Biochemist: Which surface of the target does this binder cover?

Structural biologist: It lies across helices, strands and loops of the endoribonuclease YbeY from Leptonema, where hydrophobic side chains sit among many charged ones. Every structure and binding outcome here is computed rather than measured.

Biochemist: The target sequence is: MKPLTHRILLDDSGLLHTEQLDRLKSNLMLCLDFIAESEEAGDLFELSVSFVTDEEIRQINREFREKDKATDVLSFSQFEGEPMPTPDGVQPLGDLIVSVETARKQSAEIGHSEEYELNRLLVHGLFHLLGYDHEVSAEEERIMQGREDALLKLLEERGQIP

The starting 76-residue minibinder is: DEEKEKARIERLARYFLAQYLRFRRRHRLLLFDDDDSDDDSTDALINFLLYYLREYFPDVTEEEVRELMRKYFRRR

Here is the predicted structure of the unmutated complex.
């Protein structure tokens, strides 16, 4: 069967409620539509997202990056570099790993909801999967931030952020 | 040629890393039980990649695998 929409794989290990996962998945569909149109990267994408604890993301960070500490989001791009074959027309973007516990801490510090922060981290991670890197230069940081701001605004207007 | 072979190594390495990452998350403890040592867990992952990559590219080195891991697995 030919796919007719984006393929989003979510794994939360029981850290989030089903209603939260449904809203996040719906928002990610909007994000991928935005990316398809604005990035000219393809029509349909596959994205894998894992919501984990600080301990789990620390272990992944240690294993893959030799850094033994927690962080808010890790990305593993399948979009960058040599193109992957896409026999079914679905372009793999890669994997995002998000710490729910770090998101909770950051939302409290910033002063917005936990679910808003989860969406913010997902948007940030998506642009990393596409190859944006805010550590290269101030100009690239501004470009990436501008793209993130536009997508977050779309989610505020058309998405599900309670 | 060398550019095309390097591209094929890169694609296959990314494929195996993604499969390992997704497999690890689903099973949580399986192929590379590394709870007790930092160096052992990264080395185990590199050896996993070398084992599969060398089936297709016998001369691929540990250094090449480490570089690919740094290139594609990003923190932010």
């Amino acid at each position: 069967m030919k796919p007719l929409t984006h393929r989003i794989l979510l794994d939360d290990s029981g850290l989030l409620h089903t209603e939260q996962l449904d809203r996040l998945k719906s928002n990610l569909m909007l994000c991928l539509d935005f990316i398809a149109e604005s990035e000219e990267a393809g029509d349909l994408f596959e994205l894998s997202v894992s919501f984990v604890t600080d301990e789990e993301i620390r272990q992944i960070n240690r294993e893959f990056r030799e850094k033994d500490k927690a962080t808010d989001v890790l990305s593993f791009s399948q979009f960058e570099g040599e193109p992957m074959p896409t026999p079914d027309g679905v372009q793999p973007l890669g994997d995002l790993i998000v710490s729910v516990e770090t998101a909770r801490k950051q939302s409290a510090e910033i002063g917005h909801s936990e679910e808003y922060e989860l969406n913010r981290l997902l948007v940030h991670g998506l642009f990393h999967l596409l190859g944006y890197d805010h550590e290269v230069s101030a100009e690239e940081e501004r470009i990436m931030q501008g793209r993130e701001d536009a997508l977050l605004k779309l989610l505020e207007e058309r998405g599900q952020i309670p | 040629d060398e550019e095309k072979e390097k591209a094929r190594i890169e694609r296959l390495a990314r494929y195996f890393l993604a499969q390992y990452l997704r497999f690890r998350r689903r099973h949580r403890l399986l192929l590379f039980d590394d709870d007790d040592s930092d160096d052992d867990s990264t080395d185990a992952l590199i050896n996993f990649l070398l084992y599969y990559l060398r089936e297709y590219f016998p001369d691929v080195t540990e250094e090449e695998v480490r570089e690919l891991m740094r290139k594609y697995f990003r923190r932010r």

Each design mutates the template, our best binder so far. Does L45V with F73A bind better or worse than the start?

Structural biologist: Better, by prediction, and it becomes the template. The start has no reliable pose, but now V45 rests on target E63 and F64, and A73 on target F64, R65 and F76. Smaller side chains may fit more easily, though either mutation could be responsible.

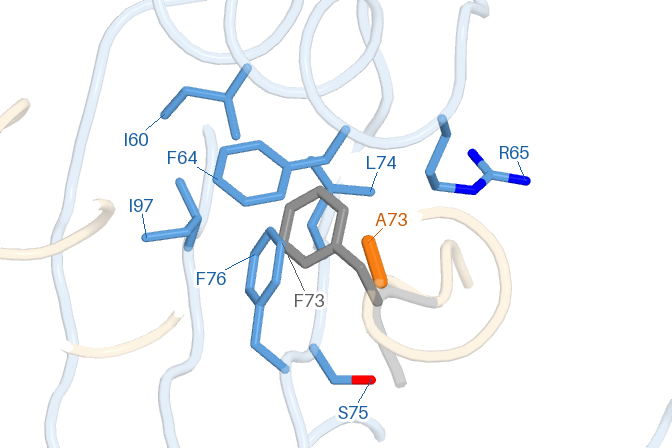
F73A near target F64, R65 and F76, with the old side chain gray, the new one orange and target residues blue. Only one of the repeated predictions is pictured each time, with dashes for its possible hydrogen bonds; the text goes by what most predictions agree on, which may be fewer bonds.

Biochemist: Would binding suffer with R22V, L29E and D38Q?

Structural biologist: No, it is predicted to hold steady, and the template stays. Binder position 22 loses salt bridges to target E46 and D95, and position 38 its bridge to target R62. E29 makes no lasting contact. A new bridge from binder R24 to target E56 may compensate.

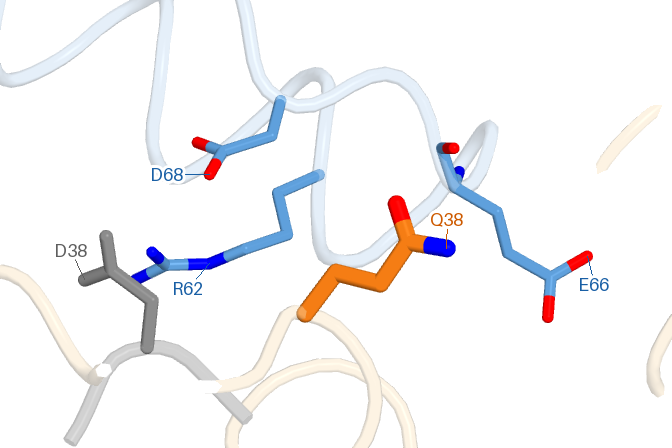
D38Q near target R62, with the old binder laid onto the new pose.

Biochemist: How does M69Y stack up against the template?

Structural biologist: Far behind in the prediction, with no dependable pose. M69, in the binder's third helix, lies against target F64, where a rigid ring may not fit.

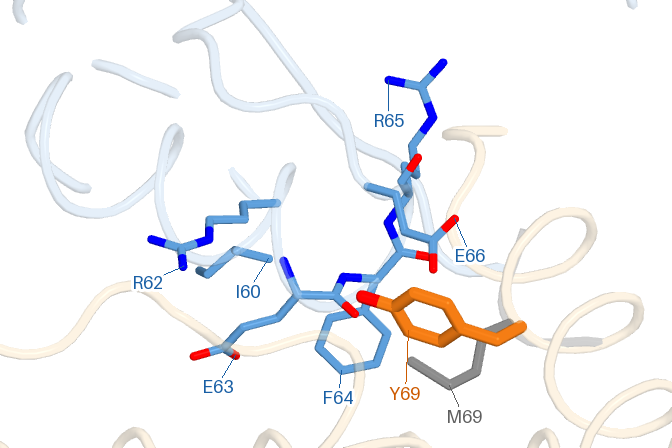
M69Y laid onto the template's pose, near target E63, F64 and R65.

Biochemist: Does L29A reduce affinity?

Structural biologist: No, predicted affinity increases, so A29 is kept. Neither side chain at this first-helix position steadily touches the target. Binder R24 gains a bridge to target E56 while binder R25 loses one to target D11, which doesn't clearly explain the improvement.

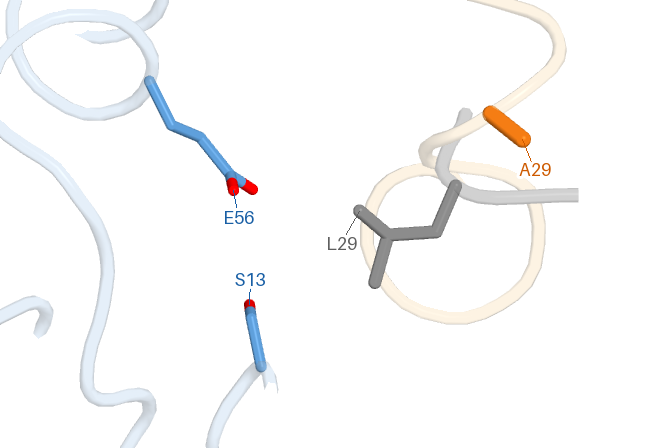
L29A near target S13 and E56.

Biochemist: On this new template, does M69Y bind less or more avidly?

Structural biologist: Far less avidly, the prediction says, again without a credible pose. That strengthens the case for flexible methionine against target F64.

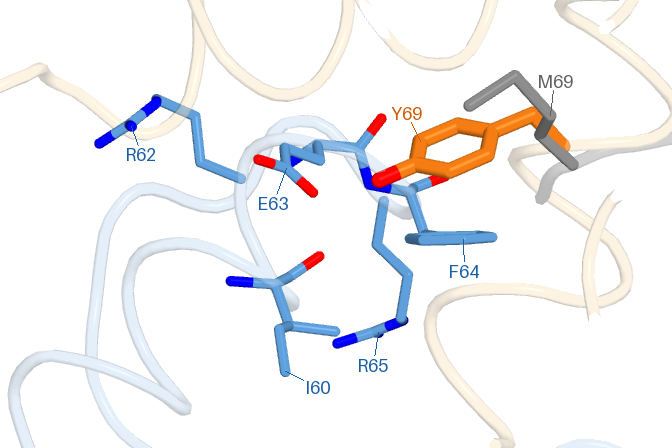
M69Y laid onto the template's pose, near target I60 and F64.

Biochemist: Do R11S and R25E loosen the binder's hold?

Structural biologist: Yes, the modelled hold is reduced. In the first helix, S11 still touches target E82 but misses target M84. R25 bridges to target D95 and contacts target D11, S48 and S50, whereas E25 keeps only the S50 hydrogen bond. Those aspartates may repel glutamate.

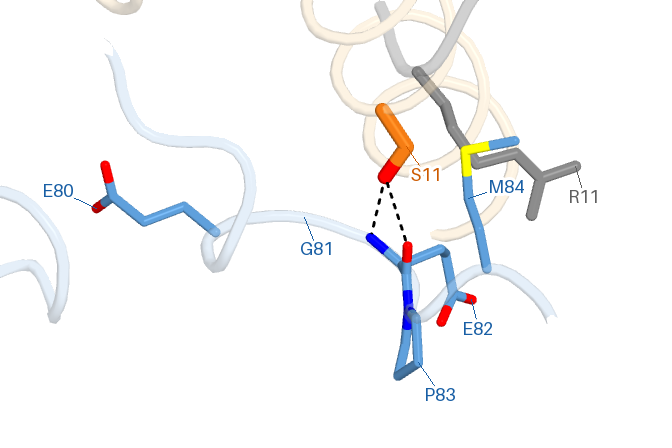
R11S near target E82, P83 and M84.

Biochemist: I'm considering ordering F32D. Does it bind better or worse?

Structural biologist: Worse; predicted binding drops. F32, in a binder loop, leans on target E56. Aspartate loses that contact, plausibly because it is shorter and shares the glutamate's charge.

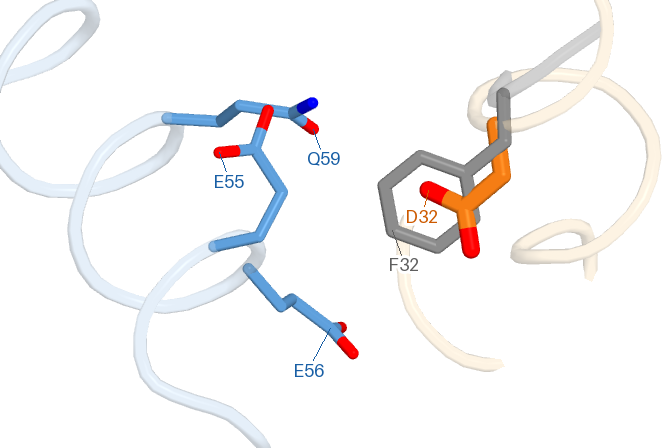
F32D near target E55, E56 and Q59.

Biochemist: If R22K and R70F were made, would binding suffer?

Structural biologist: Yes, it is expected to. K22 loses the bridge to target E46. F70 trades a bridge to target E66 for packing against target F64, R65 and E66. Either lost charge pair could matter.

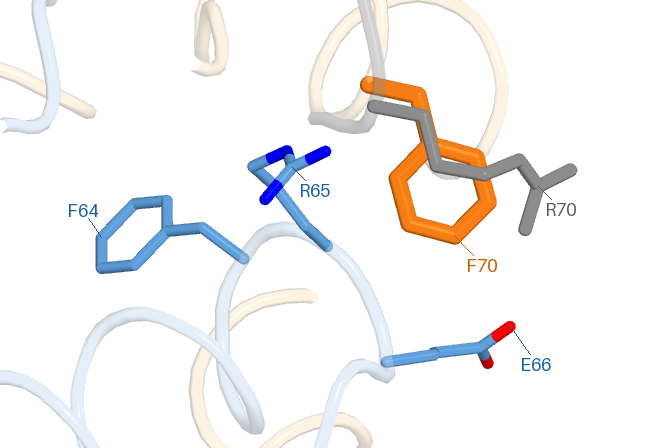
R70F near target F64, R65 and E66.

Biochemist: How does a design with R25Y, V45K and A73I compare?

Structural biologist: It is predicted to fall far behind, with no trustworthy pose. In the template, these positions touch target D95, E63 and F64, respectively, among others. Larger side chains may crowd the interface, but I can't single one out.

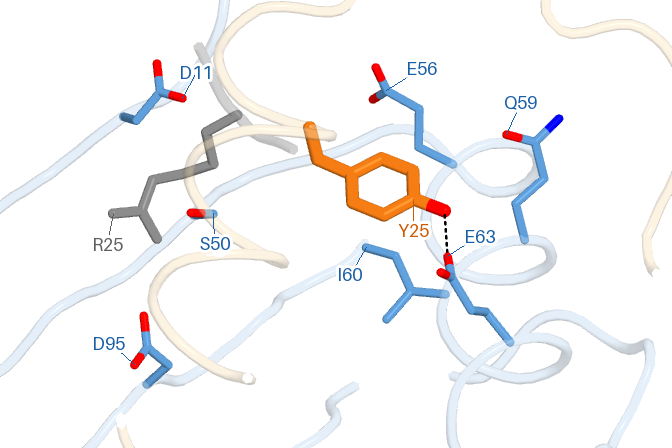
R25Y near target D11, S50 and D95.

Biochemist: Do R25N and Y72H reduce affinity?

Structural biologist: Yes, predicted affinity falls sharply, and no convincing pose emerges. Binder Y72 sits against target F64 and F76 and hydrogen-bonds to target Q78. Histidine may cover those rings poorly, while neutral N25 cannot keep the salt bridge to target D95.

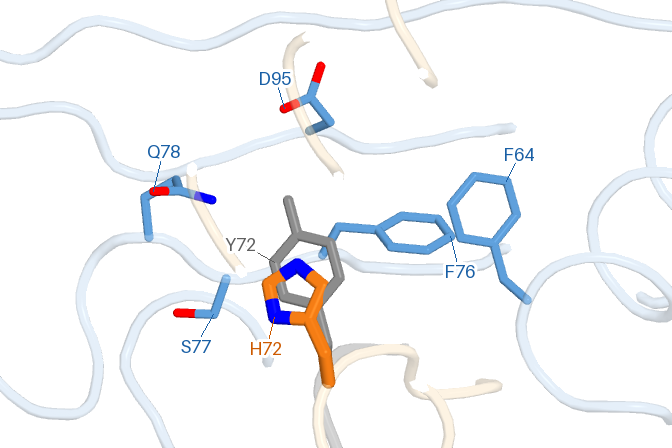
Y72H near target F64, F76 and Q78.

Biochemist: Does R11Y with A73I bind less or more avidly?

Structural biologist: About equally, as modelled, so neither is kept. Y11 retains target M84 but loses target E82 and P83. I73, in the binder's strand, touches the same residues as alanine, so some extra bulk seems tolerable there.

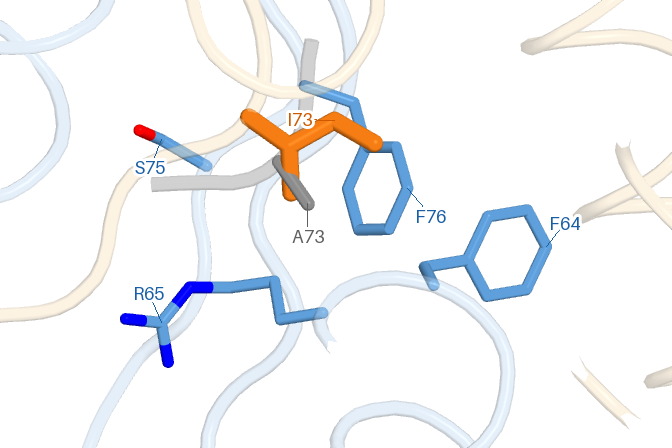
A73I near target F64, R65 and F76.

Biochemist: Do R22F, R66Q and A73I weaken the hold?

Structural biologist: Yes, the computed hold weakens. F22 loses the bridge to target E46, and Q66 the bridge to target E66. Since I73 again preserves its contacts, the missing arginines are the likelier cause.

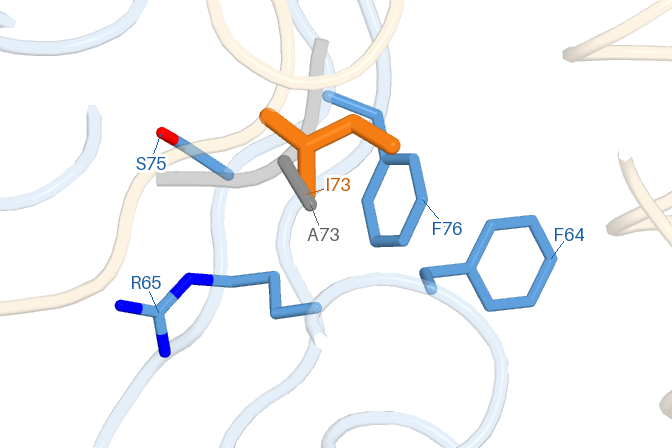
A73I near target F64, S75 and F76.

Biochemist: Is R11V with R76L better or worse?

Structural biologist: Neither; predicted binding is about the same, and the template stands. V11 still touches target E82 and M84 but loses a hydrogen bond to target P83's backbone. At the binder's tip, L76 exchanges a bridge to target D72 for backbone pairing with target V73 and packing around target H124 and H128. Gains and losses may cancel.

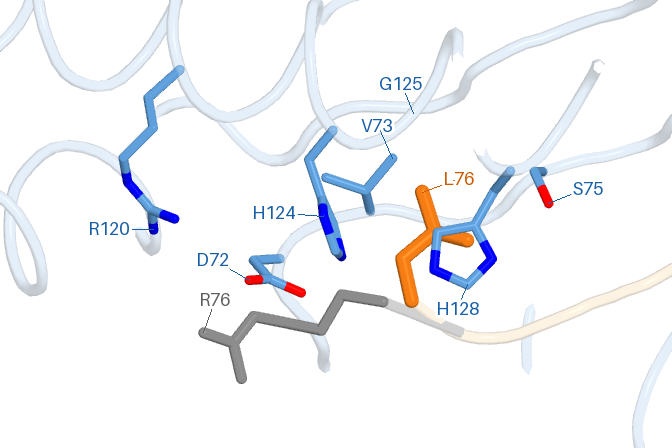
R76L near target D72, V73, H124 and H128.

Biochemist: Would binding suffer with D34P, D35N and R76N?

Structural biologist: No, it is predicted to improve, and all three enter the template. N76 replaces the salt bridge with hydrogen bonds to target D72 and H124, and pairs with target V73's backbone. A short amide seems to suit this polar site. Binder loop positions 34 and 35 make no stable contact before or after, but removing negative charge may help against an acidic surface.

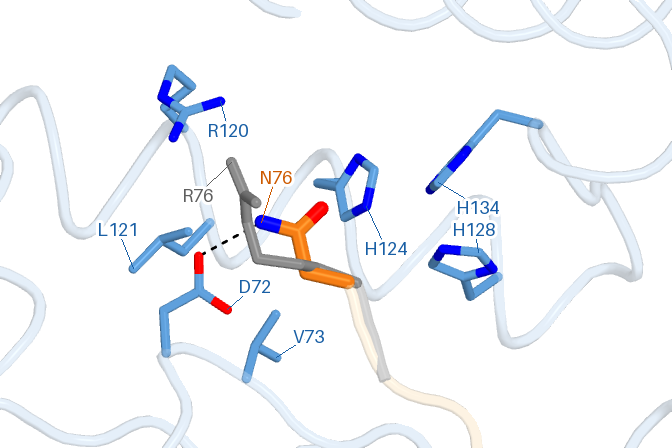
R76N near target D72, V73 and H124.

Biochemist: How do P34N, N35Q and R75E together stack up?

Structural biologist: Behind the template, computationally. N34 makes no lasting contact, and Q35 only grazes target Q59. E75 gains bridges to target R65 and K69, but loses arginine's bridge to target E135 and its backbone hydrogen bond to target H128. Those may matter more than relieving the like-charge pairing with target R65, though losing the proline could also contribute.

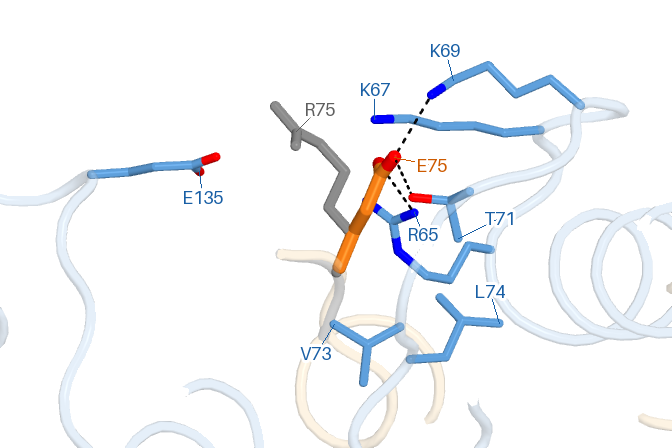
R75E near target R65, K69 and E135.

Biochemist: Do R24D and Y72W reduce affinity?

Structural biologist: Yes, predicted affinity drops greatly, leaving no reliable pose. Binder R24 bridges to target E56 and E63, which would probably repel aspartate. Tryptophan may also be too large against target F64 and F76.

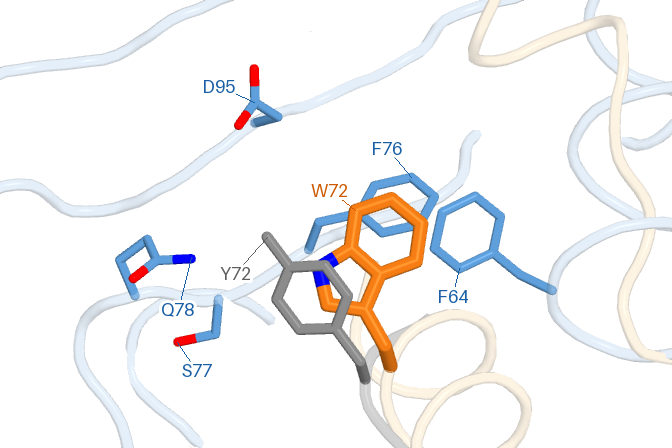
Y72W laid onto the template's pose, near target F64, F76 and Q78.

Biochemist: With L21I, P34Y and R74W, is binding less or more avid?

Structural biologist: Far less avid in the prediction, and the pose shifts. R74 pairs with target S75's backbone and bridges to target E80 and D133. W74 instead lies against a patch including target F64, F76 and I97, perhaps pulling the strand out of place. I21 keeps target F64 but loses target F76 and D95, while Y34 finds no steady partner.

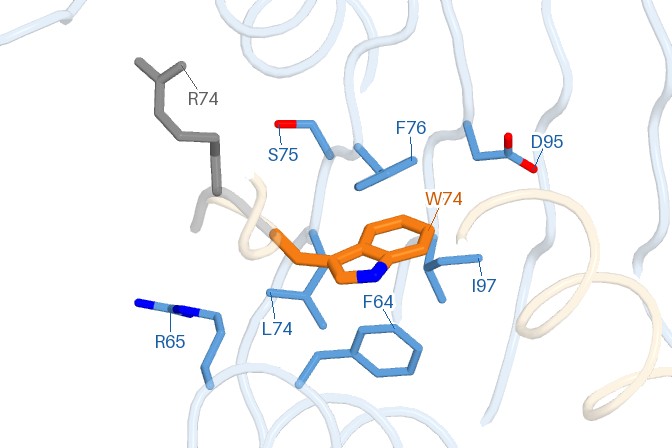
R74W near target F64, S75, F76 and I97.

Biochemist: Do R25L, D38Q and A44R reduce the hold?

Structural biologist: No, the predicted hold becomes firmer, and all three are kept. L25 gives up arginine's polar bonds to nestle against target S50, I60 and I97, where the isoleucines plausibly suit a compact hydrophobe. Q38 loses bridges to target R58 and R62, and R44 just brushes target E63 where alanine has no steady contact. Leucine seems the likeliest contributor, but no design isolates it.

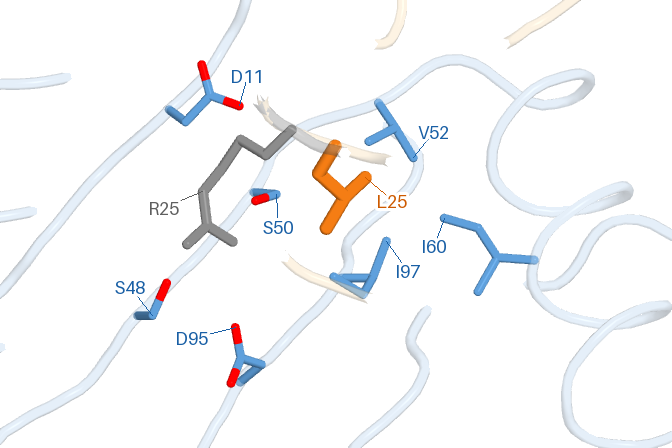
R25L near target S50, I60 and I97.

Biochemist: Which design is best overall?

Structural biologist: That one, with a confident interface and far better predicted binding than the start. It carries R25L, L29A, D34P, D35N, D38Q, A44R, L45V, F73A and R76N.

Its sequence is: DEEKEKARIERLARYFLAQYLRFRLRHRALLFDPNDSQDDSTDRVINFLLYYLREYFPDVTEEEVRELMRKYARRN

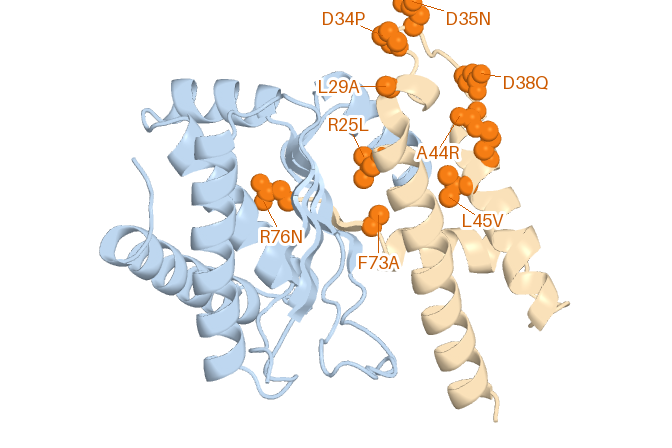
The final complex, with the target pale blue, the binder pale orange and side chains that differ from the start as orange spheres.

Biochemist: So what does this target want from a binder?

Structural biologist: The predictions favor a closely fitted hydrophobic core. Binder L21, V45, M69, Y72 and A73 gather around target F64 and F76, with binder L25 and F32 against target I60. Around that core, they favor arginines at binder positions 22, 24, 66, 74 and 75 facing target carboxylates. The binder's tail pairs with the backbone of target S75 and V73, ending in a small polar residue, while binder position 11 seems fairly tolerant.

They disfavor tyrosine at binder position 69 and aspartate at 32. Less certainly, because those mutations come in groups, they also argue against acids at binder positions 24, 25 and 75, histidine or tryptophan at 72, and tryptophan at 74.